Scientist: The target is a bacterial phosphoribosyl-AMP cyclohydrolase, with this sequence: MTLDPQIAARLKRNADGLVTAVVQERGSKDVLMVAWMDDAALARTLETREATYYSRSRGQQWVKGETSGHTQYVHSVRLDCDGDTVLLTVDQVGGACHTGDHSCFDADVLLHPQD

The starting binder is an antibody Fv: VH: EVQLQESGPSLVKPSQTLSLTCSVTGDSITDGNWSWIRKFPGNKLEYMGYIDDGGKAEYHPSLKSRISITRDTSKNQYYLQLNSVTTEDTATYYCARAVLEYWGQGTSVTVSS VL: DIVLTQSPATLSVTPGDSVSLSCRASQSVGHFLHWYQQKSHESPRLLIKYAEQLLSGIPSRFSGSGSGTDFTLSINSVETEDFGMYFCQQNRQLLATFGGGTKLEIK

The predicted pose of the binder on its target:
């Protein structure tokens, strides 16, 4: 899939041609995970509403939950003011993290919330 | 391309344990969730359960007391065991990968005296 | 469990007719609703994912719509190869469920 040239022109990619994706649960607004996207992953996400990321370790795209069933249906995608980060608001099936947790940020608390 | 193939007995006697094997090629069973589904003679489908990439299984509540899903990663196979079968367990059994895009061919099992 | 209720149970049509098949969920599944076709002696085939998204290789006469609890599969101008069973399936939960099916048969 090819990214809309008008969107592509607004992106500020890192040295590897990637932008950051912040993934947020619809409703709760919990941040679920952070991942990378190349142009093709973003294009697929926009076209299909299936959250698609770029794996640096595998050097390829992956559709979240395609094999695990822990899918993310994309409600909206917004670009930050600098163009280097996208915000995905998603409906998440099961846990978002490979650990099984709801959020990847459930793993370790470094500073506990104040009451 | 991922391919799944069911194997096992076509006839099982009531009160026995039904044991089926799903052989997977084209991908590792340590990648993804691997499911068992069955279709009854009246054309109803039932999702039975899955085994995840870490080897943890989850089961439909109606079957939980008598079902077991396991795997052998060295053979790239996963298994269904259904204990204490009755004639109501007569069905075609399928293995499939999440999100149920890839299905096996199905294996017909009759539970009869 | 999320119960999916399909209607009608059987739909008898002549090739060339246009039809709609209904699937209703007992609680919202958002867009996590998928449609399968199963012909005699075949495995189920995924036609539409996420309520509306036609899989590659599926004829454009198939379409899906809906969200939440009410979903429709439409076939414009039924062809003879379209006869068989149609199932909806939700995976809003990891333990999926299927609808009871609609049989599409020749009149």
């Amino acid at each position: 899939m090819t990214l809309d040239p008008q969107i592509a022109a607004r992106l500020k990619r890192n040295a590897d041609g990637l932008v950051t994706a912040v993934v947020q649960e619809r409703g709760s607004k919990d941040v679920l995970m952070v991942a990378w996207m190349d142009d093709a992953a973003l294009a697929r996400t926009l076209e299909t509403r299936e959250a698609t990321y770029y794996s640096r370790s595998r050097g390829q795209q992956w559709v979240k939950g395609e094999t695990s069933g822990h899918t993310q249906y994309v409600h909206s995608v917004r670009l930050d003011c600098d163009g280097d980060t996208v915000l995905l608001t998603v409906d998440q099936v099961g846990g978002a993290c490979h650990t099984g947790d709801h959020s990847c940020f459930d793993a370790d608390v470094l500073l506990h919330p104040q009451d | 391309e991922v391919q799944l193939q069911e194997s096992g007995p076509s006839l099982v006697k009531p009160s026995q344990t039904l044991s089926l094997t799903c052989s997977v090629t084209g991908d590792s069973i340590t990648d993804g969730n691997w499911s068992w589904i069955r279709k009854f003679p009246g054309n109803k489908l039932e999702y039975m359960g899955y085994i995840d990439d870490g080897g943890k299984a989850e089961y439909h509540p109606s079957l939980k007391s008598r079902i077991s899903i396991t795997r052998d990663t060295s053979k790239n196979q996963y298994y269904l065991q259904l204990n204490s079968v009755t004639t109501e367990d007569t069905a075609t059994y399928y293995c499939a990968r999440a999100v149920l895009e890839y299905w096996g061919q199905g294996t017909s099992v009759t539970v009869s005296s | 469990d999320i119960v999916l209720t399909q209607s009608p149970a059987t739909l008898s049509v002549t090739p060339g007719d246009s039809v709609s098949l209904s699937c209703r969920a007992s609680q919202s599944v958002g867009h996590f609703l998928h449609w399968y076709q199963q012909k005699s002696h075949e495995s189920p085939r995924l036609l539409i994912k996420y309520a509306e998204q036609l899989l590659s290789g599926i004829p454009s006469r198939f379409s899906g719509s809906g969200s939440g609890t009410d979903f429709t599969l439409s076939i414009n101008s039924v062809e003879t190869e379209d006869f068989g069973m149609y199932f909806c399936q939700q995976n809003r939960q990891l333990l999926a469920t299927f609808g009871g099916g609609t049989k599409l048969e020749i009149k």

Numbering each chain sequentially, how does the binder sit?

Colleague: All structures and effects on binding here are computer predictions, not measurements. The heavy chain holds a target loop: heavy Asn33 hydrogen-bonds to the backbone of target Thr67 and Ser68, and heavy Val99 pairs backbones with target Glu66. Heavy Asp31 forms a salt bridge with target Arg58.

Light His31, Phe32 and Tyr50 gather around target Tyr73, while light Leu94 rests on target Gly69, His70 and Val93. Light Lys49 forms a salt bridge with target Glu50, and light Gln53 and Arg92 hydrogen-bond to the target backbone at Thr48 and Gln92, respectively.

Scientist: The first trial is light Q53N, in CDR-L2. What happens?

Colleague: It is predicted to be very helpful, and becomes the running best. Like glutamine, asparagine lies against target Thr48 and bonds to its backbone, but it adds a hydrogen bond to target Glu50. Light Tyr50 also gains contact with target Thr71. The shorter side chain seems to position its amide better.

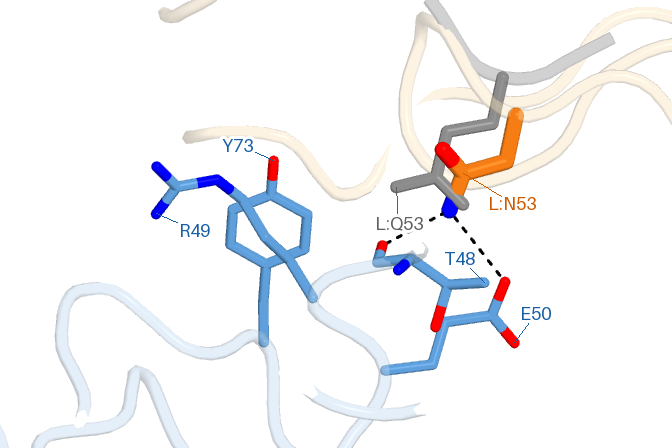
Light Q53N beside target Thr48, Glu50 and Tyr73, with the old side chain gray, the new one orange and target residues blue. Throughout, dashed lines are the polar contacts of just the one model drawn; only those that persist from model to model count as bonds in the text.

Scientist: What about heavy G32R, in CDR-H1?

Colleague: The predicted effect is strongly negative. Glycine only grazes target Thr67 and Ser68. Arginine presses against Thr67, but heavy Arg97 loses that contact, heavy Val99 loses its backbone bond, and light Tyr50 leaves target Thr71. Such a long side chain may crowd the target loop.

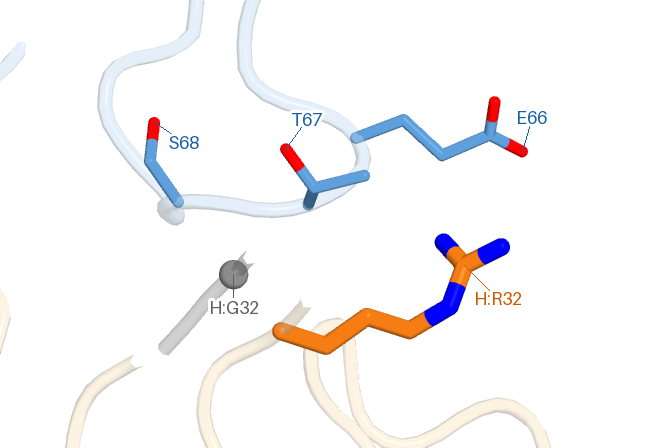
Heavy G32R with target Glu66, Thr67 and Ser68.

Scientist: And heavy A98V/V99G, in CDR-H3, together with light N53Q?

Colleague: That combination is predicted to be very harmful. Heavy Val98 skims the target loop just as alanine does, heavy Gly99 loses the bond to target Glu66, and the restored light Gln53 gives up the bond to target Glu50. This trial alone cannot apportion the damage.

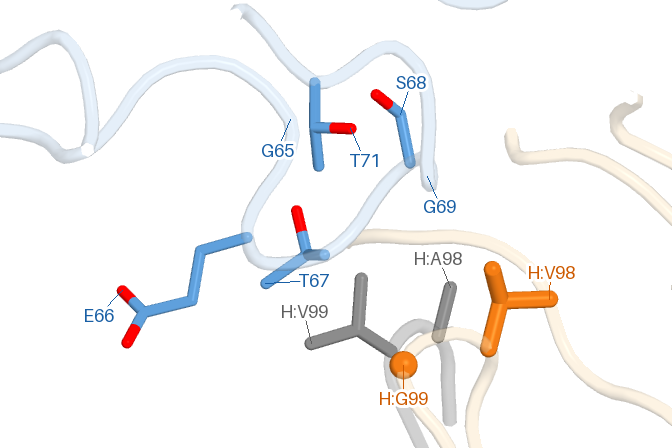
Heavy A98V/V99G along target Gly65 to Gly69 and Thr71.

Scientist: How does light L94E, in CDR-L3, fare?

Colleague: It has a large negative predicted effect. The variant cannot be placed reliably on the target, so its contacts are unknown. Leucine covers target Gly69, His70 and Val93, and burying a charged carboxylate on that patch is probably costly.

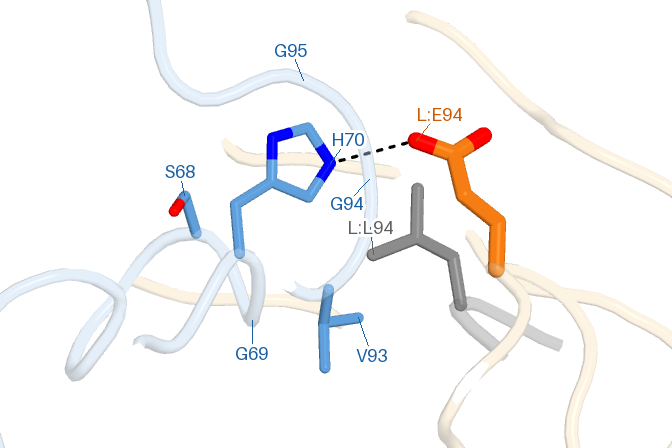
Light L94E near target Gly69, His70 and Val93.

Scientist: What does heavy A98V do alone?

Colleague: It is predicted to be harmful. Either residue only brushes target Glu66 through Gly69, but with valine, neighbouring heavy Arg97 comes away from target Thr67. The branched side chain may disturb CDR-H3 while offering nothing in return.

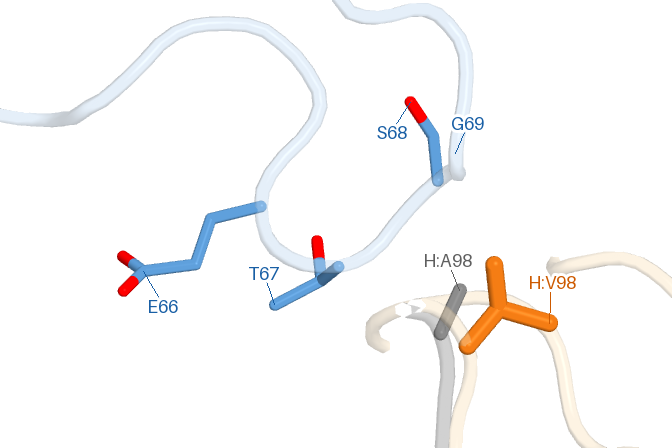
Heavy A98V beside target Glu66, Thr67, Ser68 and Gly69.

Scientist: And heavy V99G alone?

Colleague: The predicted effect is sharply negative. The backbone bond to target Glu66 fades to a glancing contact, and light Tyr50 loses target Thr71. Glycine has the backbone atoms for that bond, so I infer that valine's side chain helps to hold the loop in shape.

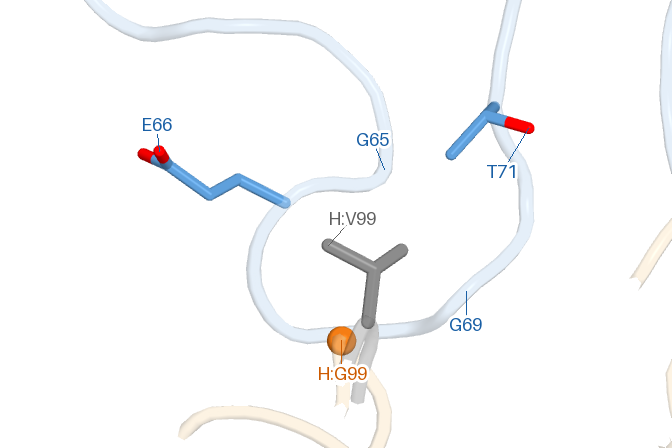
Heavy V99G with target Gly65, Glu66, Gly69 and Thr71.

Scientist: What of light K49Y/Y50N/N91V, spanning the framework, CDR-L2 and CDR-L3?

Colleague: Together they are predicted to be very harmful, and no dependable binding arrangement emerges. The substitutions remove the lysine that pairs with target Glu50 and the ring that lies on target Glu50, Thr71 and Tyr73. Light Asn91 only grazes target Val93, so the other losses are likelier culprits, though neither is isolated.

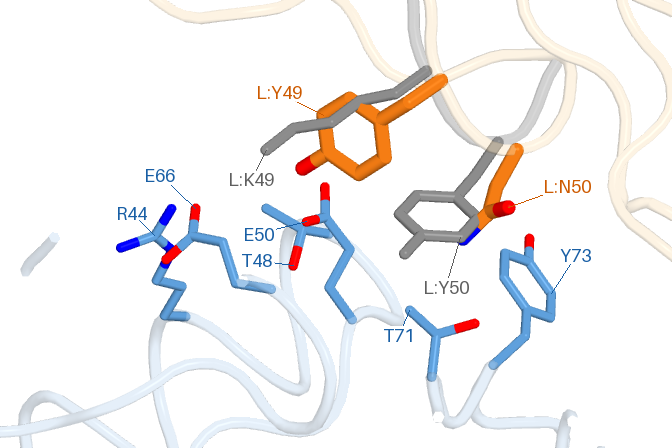
Light K49Y/Y50N, overlaid on the earlier design's pose, near target Arg44, Glu50, Thr71 and Tyr73.

Scientist: Suppose the substitutions are light Y50L/R92V?

Colleague: The predicted effect is negative. Light Leu50 still meets target Glu50 and Tyr73 but misses Thr71, and light Val92 cannot make arginine's bond to target Gln92. Light Asn53 also loses its bond to target Glu50. Gains elsewhere, including a hydrogen bond from light His31 to target Tyr73, apparently fail to compensate.

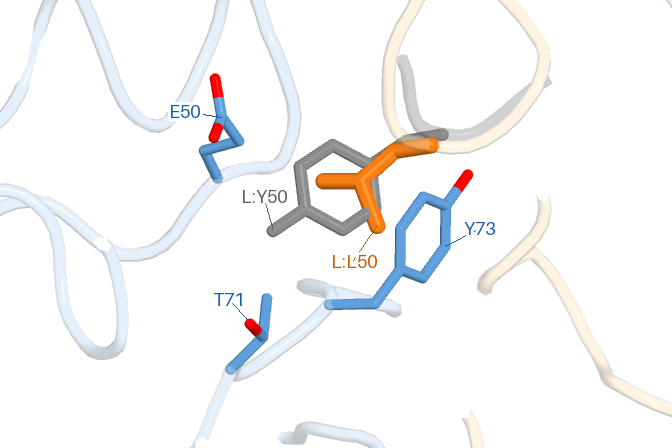
Light Y50L with target Glu50, Thr71 and Tyr73.

Scientist: How about heavy V99L with light K49N/N91P?

Colleague: This set is predicted to be highly harmful. Heavy Leu99 lies against target Glu66 and Thr71 but lacks the backbone bond. Light Asn49 replaces the salt bridge to target Glu50 with a hydrogen bond, and light Pro91 remains marginal to target Val93. Lost charge pairing or proline's rigid backbone could each contribute.

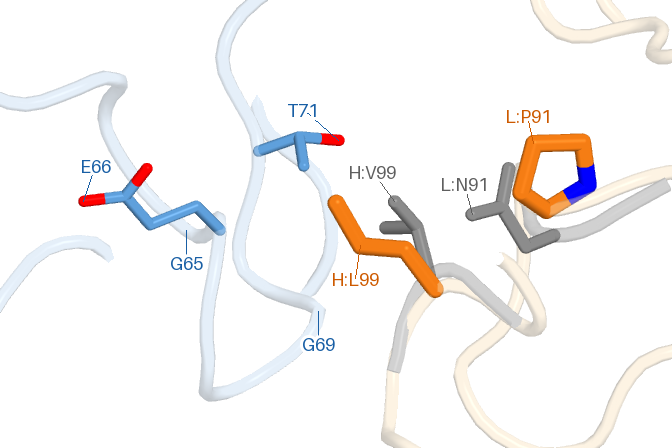
Heavy V99L and light N91P with target Gly65, Glu66, Gly69 and Thr71.

Scientist: What comes of light H31A/N53M/Q93L, one in each light CDR?

Colleague: A strongly negative predicted effect, with no trustworthy placement on the target. Alanine removes the ring that meets target Tyr73, and methionine lacks the amide that bonds to target Thr48 and Glu50. Light Gln93 has little contact to lose. The individual effects remain unresolved.

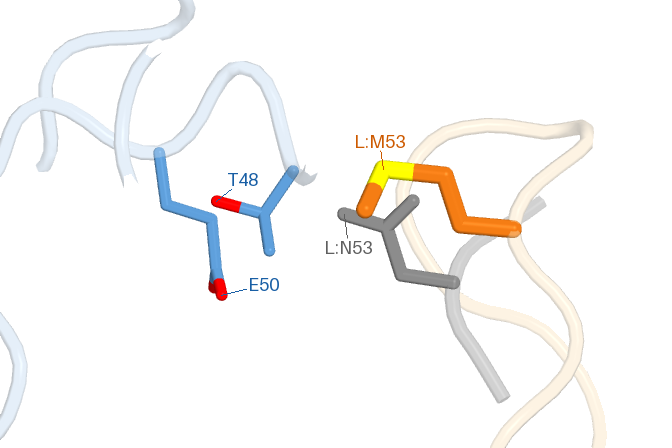
Light N53M near target Thr48 and Glu50.

Scientist: Back in CDR-H1, what does heavy G32Q do?

Colleague: It is predicted to be very harmful. Glutamine settles against target Thr67, with the same losses at heavy Arg97, heavy Val99 and light Tyr50 that arginine brings. A neutral residue repeating the pattern suggests that size matters more than charge here.

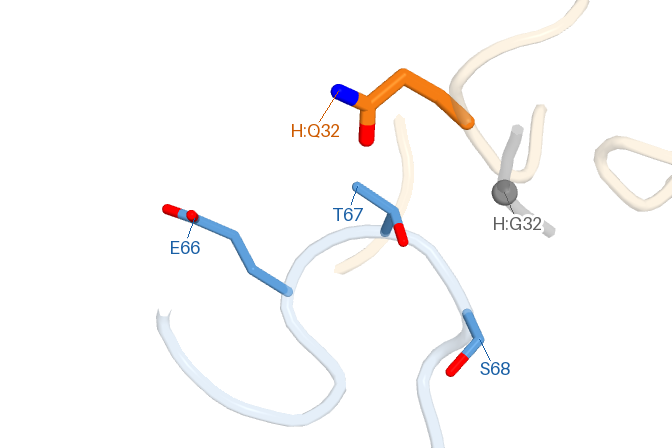
Heavy G32Q beside target Glu66, Thr67 and Ser68.

Scientist: And heavy R97Y/V99K, in CDR-H3?

Colleague: The pair is predicted to be harmful. Tyrosine preserves arginine's contact with target Thr67, while lysine exchanges valine's backbone bond for packing against target Glu66 and Thr71. Despite the opposite charges, no salt bridge to Glu66 appears, so the lysine may be partly buried without a partner.

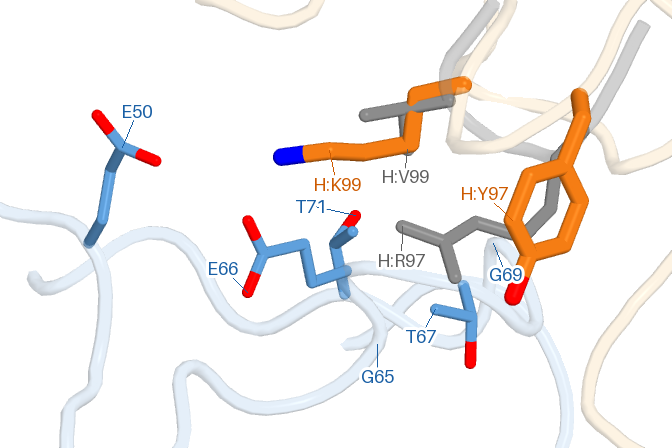
Heavy R97Y/V99K with target Glu50, Glu66, Thr67 and Thr71.

Scientist: What is the result of light R92L?

Colleague: Its predicted effect is negative. Leucine cannot make the side-chain hydrogen bond to the backbone of target Gln92, and scarcely reaches target Val93. Light Asn53 also loses its packing against target Thr48. Along with the earlier valine, this suggests that the position suits a hydrogen-bond donor.

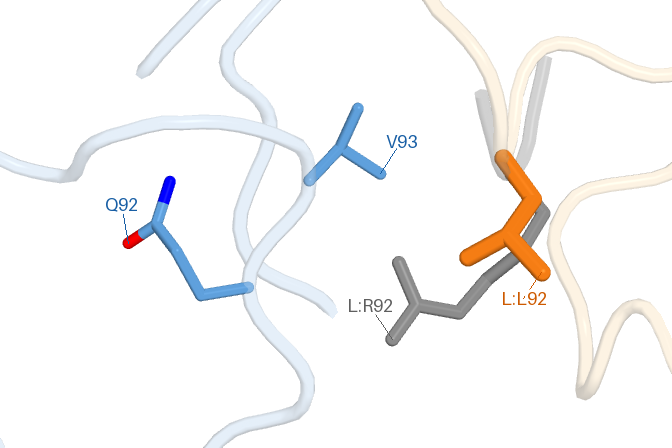
Light R92L beside target Gln92 and Val93.

Scientist: How does heavy D31E, in CDR-H1, compare?

Colleague: It is predicted to be harmless but no improvement, so aspartate stays. Despite its salt bridge in the starting model, heavy Asp31 merely brushes target Thr67 in the running best, and glutamate finds no lasting contact.

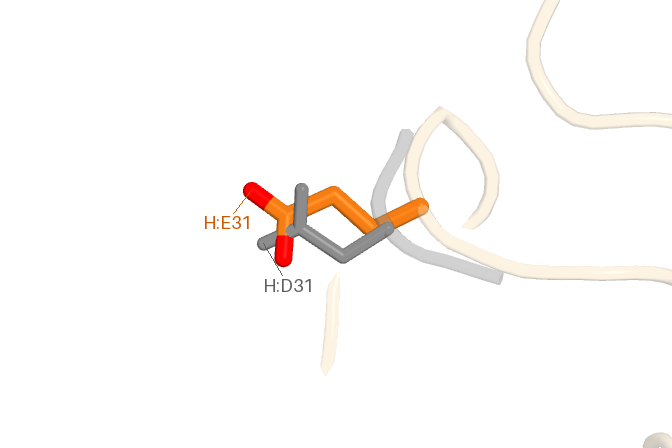
Close-up of heavy D31E.

Scientist: What about heavy G54K, in CDR-H2, with light G30S, in CDR-L1?

Colleague: The predicted effect is positive, and both join light Q53N in the running best. Neither glycine has a stable contact. Heavy Lys54 now hydrogen-bonds to the backbone of target His98 and leans on Thr99, while light Ser30 bonds to target Asp91. Both seem to extend the interface, and either could account for the gain.

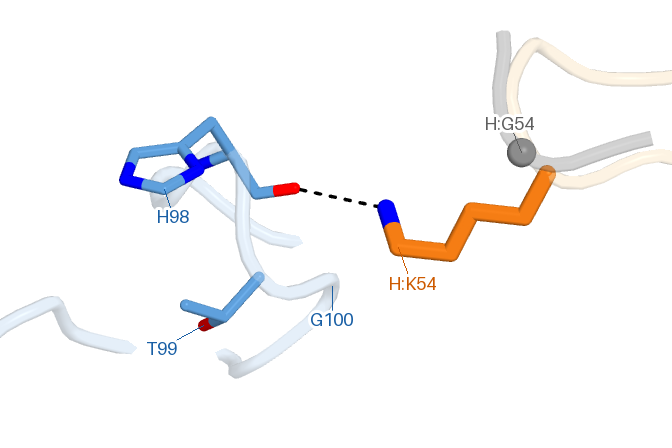
Heavy G54K with target His98, Thr99 and Gly100.

Scientist: On that design, what does heavy D31S do?

Colleague: The predicted effect is neutral, and it is not kept. The slight touch on target Thr67 becomes a hydrogen bond involving backbone, and heavy Ala98 gains contact with target Ser68. Meanwhile heavy Arg97 leaves target Thr67 and heavy Val99 loses its bond to target Glu66, so the changes may cancel.

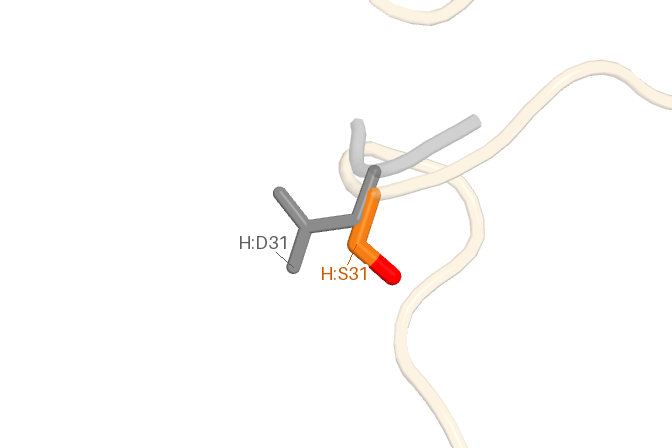
Close-up of heavy D31S.

Scientist: And heavy G32A with light N91S/A96Y, in CDR-L3?

Colleague: They are predicted to be helpful, and all enter the running best. Heavy Ala32 rests against target Thr67, which glycine only grazes, and heavy Ala98 now does too. Light Ser91, like asparagine, hardly meets target Val93, and light Tyr96 just reaches target Gly69, where alanine has no regular contact.

Heavy Glu101 is no longer close to target Glu66, which may ease repulsion, although the heavy Arg97 contact and heavy Val99 backbone bond disappear. That bond is evidently dispensable here. A methyl group may fit at heavy position 32 where longer chains do not, but no single substitution can take the credit.

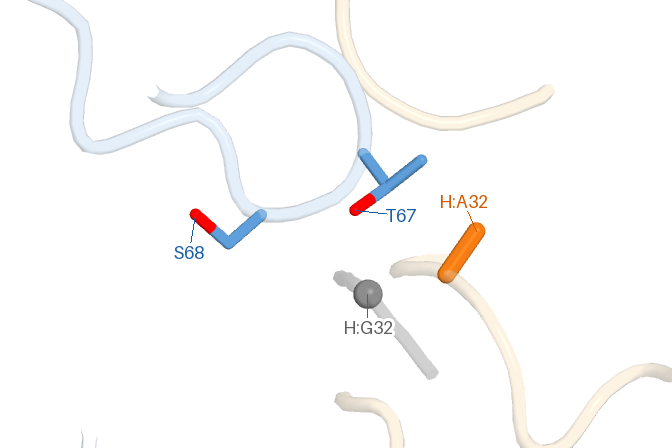
Heavy G32A beside target Thr67 and Ser68.

Scientist: What does heavy D31E do in this background?

Colleague: Again it is predicted to be harmless, without benefit, and the running best stands. Aspartate skims target Thr67; glutamate skims both that residue and target Arg58, without forming a salt bridge.

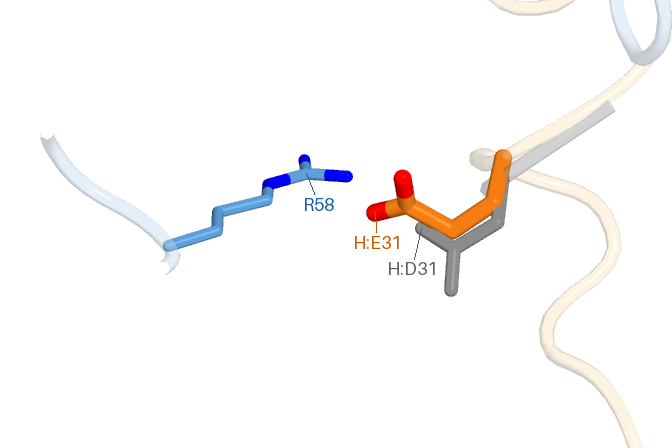
Heavy D31E with target Arg58.

Scientist: Which design comes out best overall?

Colleague: The one carrying heavy G32A/G54K and light G30S/Q53N/N91S/A96Y: VH: EVQLQESGPSLVKPSQTLSLTCSVTGDSITDANWSWIRKFPGNKLEYMGYIDDKGKAEYHPSLKSRISITRDTSKNQYYLQLNSVTTEDTATYYCARAVLEYWGQGTSVTVSS VL: DIVLTQSPATLSVTPGDSVSLSCRASQSVSHFLHWYQQKSHESPRLLIKYAENLLSGIPSRFSGSGSGTDFTLSINSVETEDFGMYFCQQSRQLLYTFGGGTKLEIK

It is predicted to bind far better than the start, and its interface is modelled with confidence.

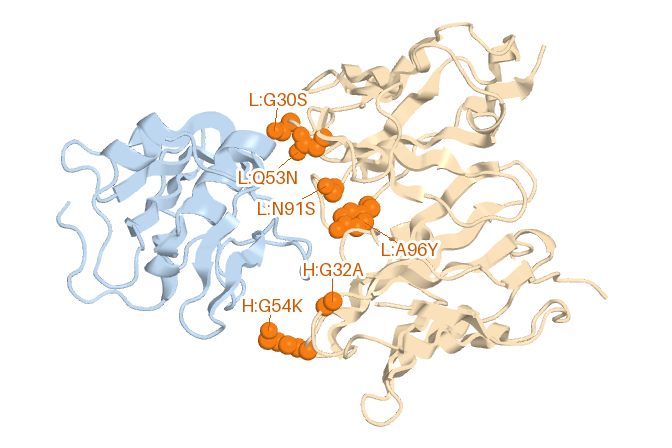
The whole final complex, with the target pale blue, the binder pale orange and side chains that differ from the start as orange spheres.

Scientist: So what does this target want from a binder?

Colleague: The predictions favor aromatic rings at light His31, Phe32 and Tyr50 around target Tyr73, and hydrophobic light Leu94 over target Gly69, His70 and Val93. Around these they favor well-placed polar groups: positive light Lys49 and the short amide of light Asn53 for target Glu50, light Arg92 for the backbone of target Gln92, and light Ser30 for target Asp91. Heavy Lys54 arrives in a helpful pair, but its contacts do not persist in the final model, so its role is uncertain.

Against target Thr67 and Ser68, they favor the hydrogen bonds of heavy Asn33, with small residues at heavy positions 32 and 98 and valine retained at 99. Heavy position 31 tolerates the alternatives tried. They disfavor long side chains at heavy 32, valine at heavy 98, glycine at heavy 99, a negative charge at light 94, and hydrophobic replacements for light Arg92.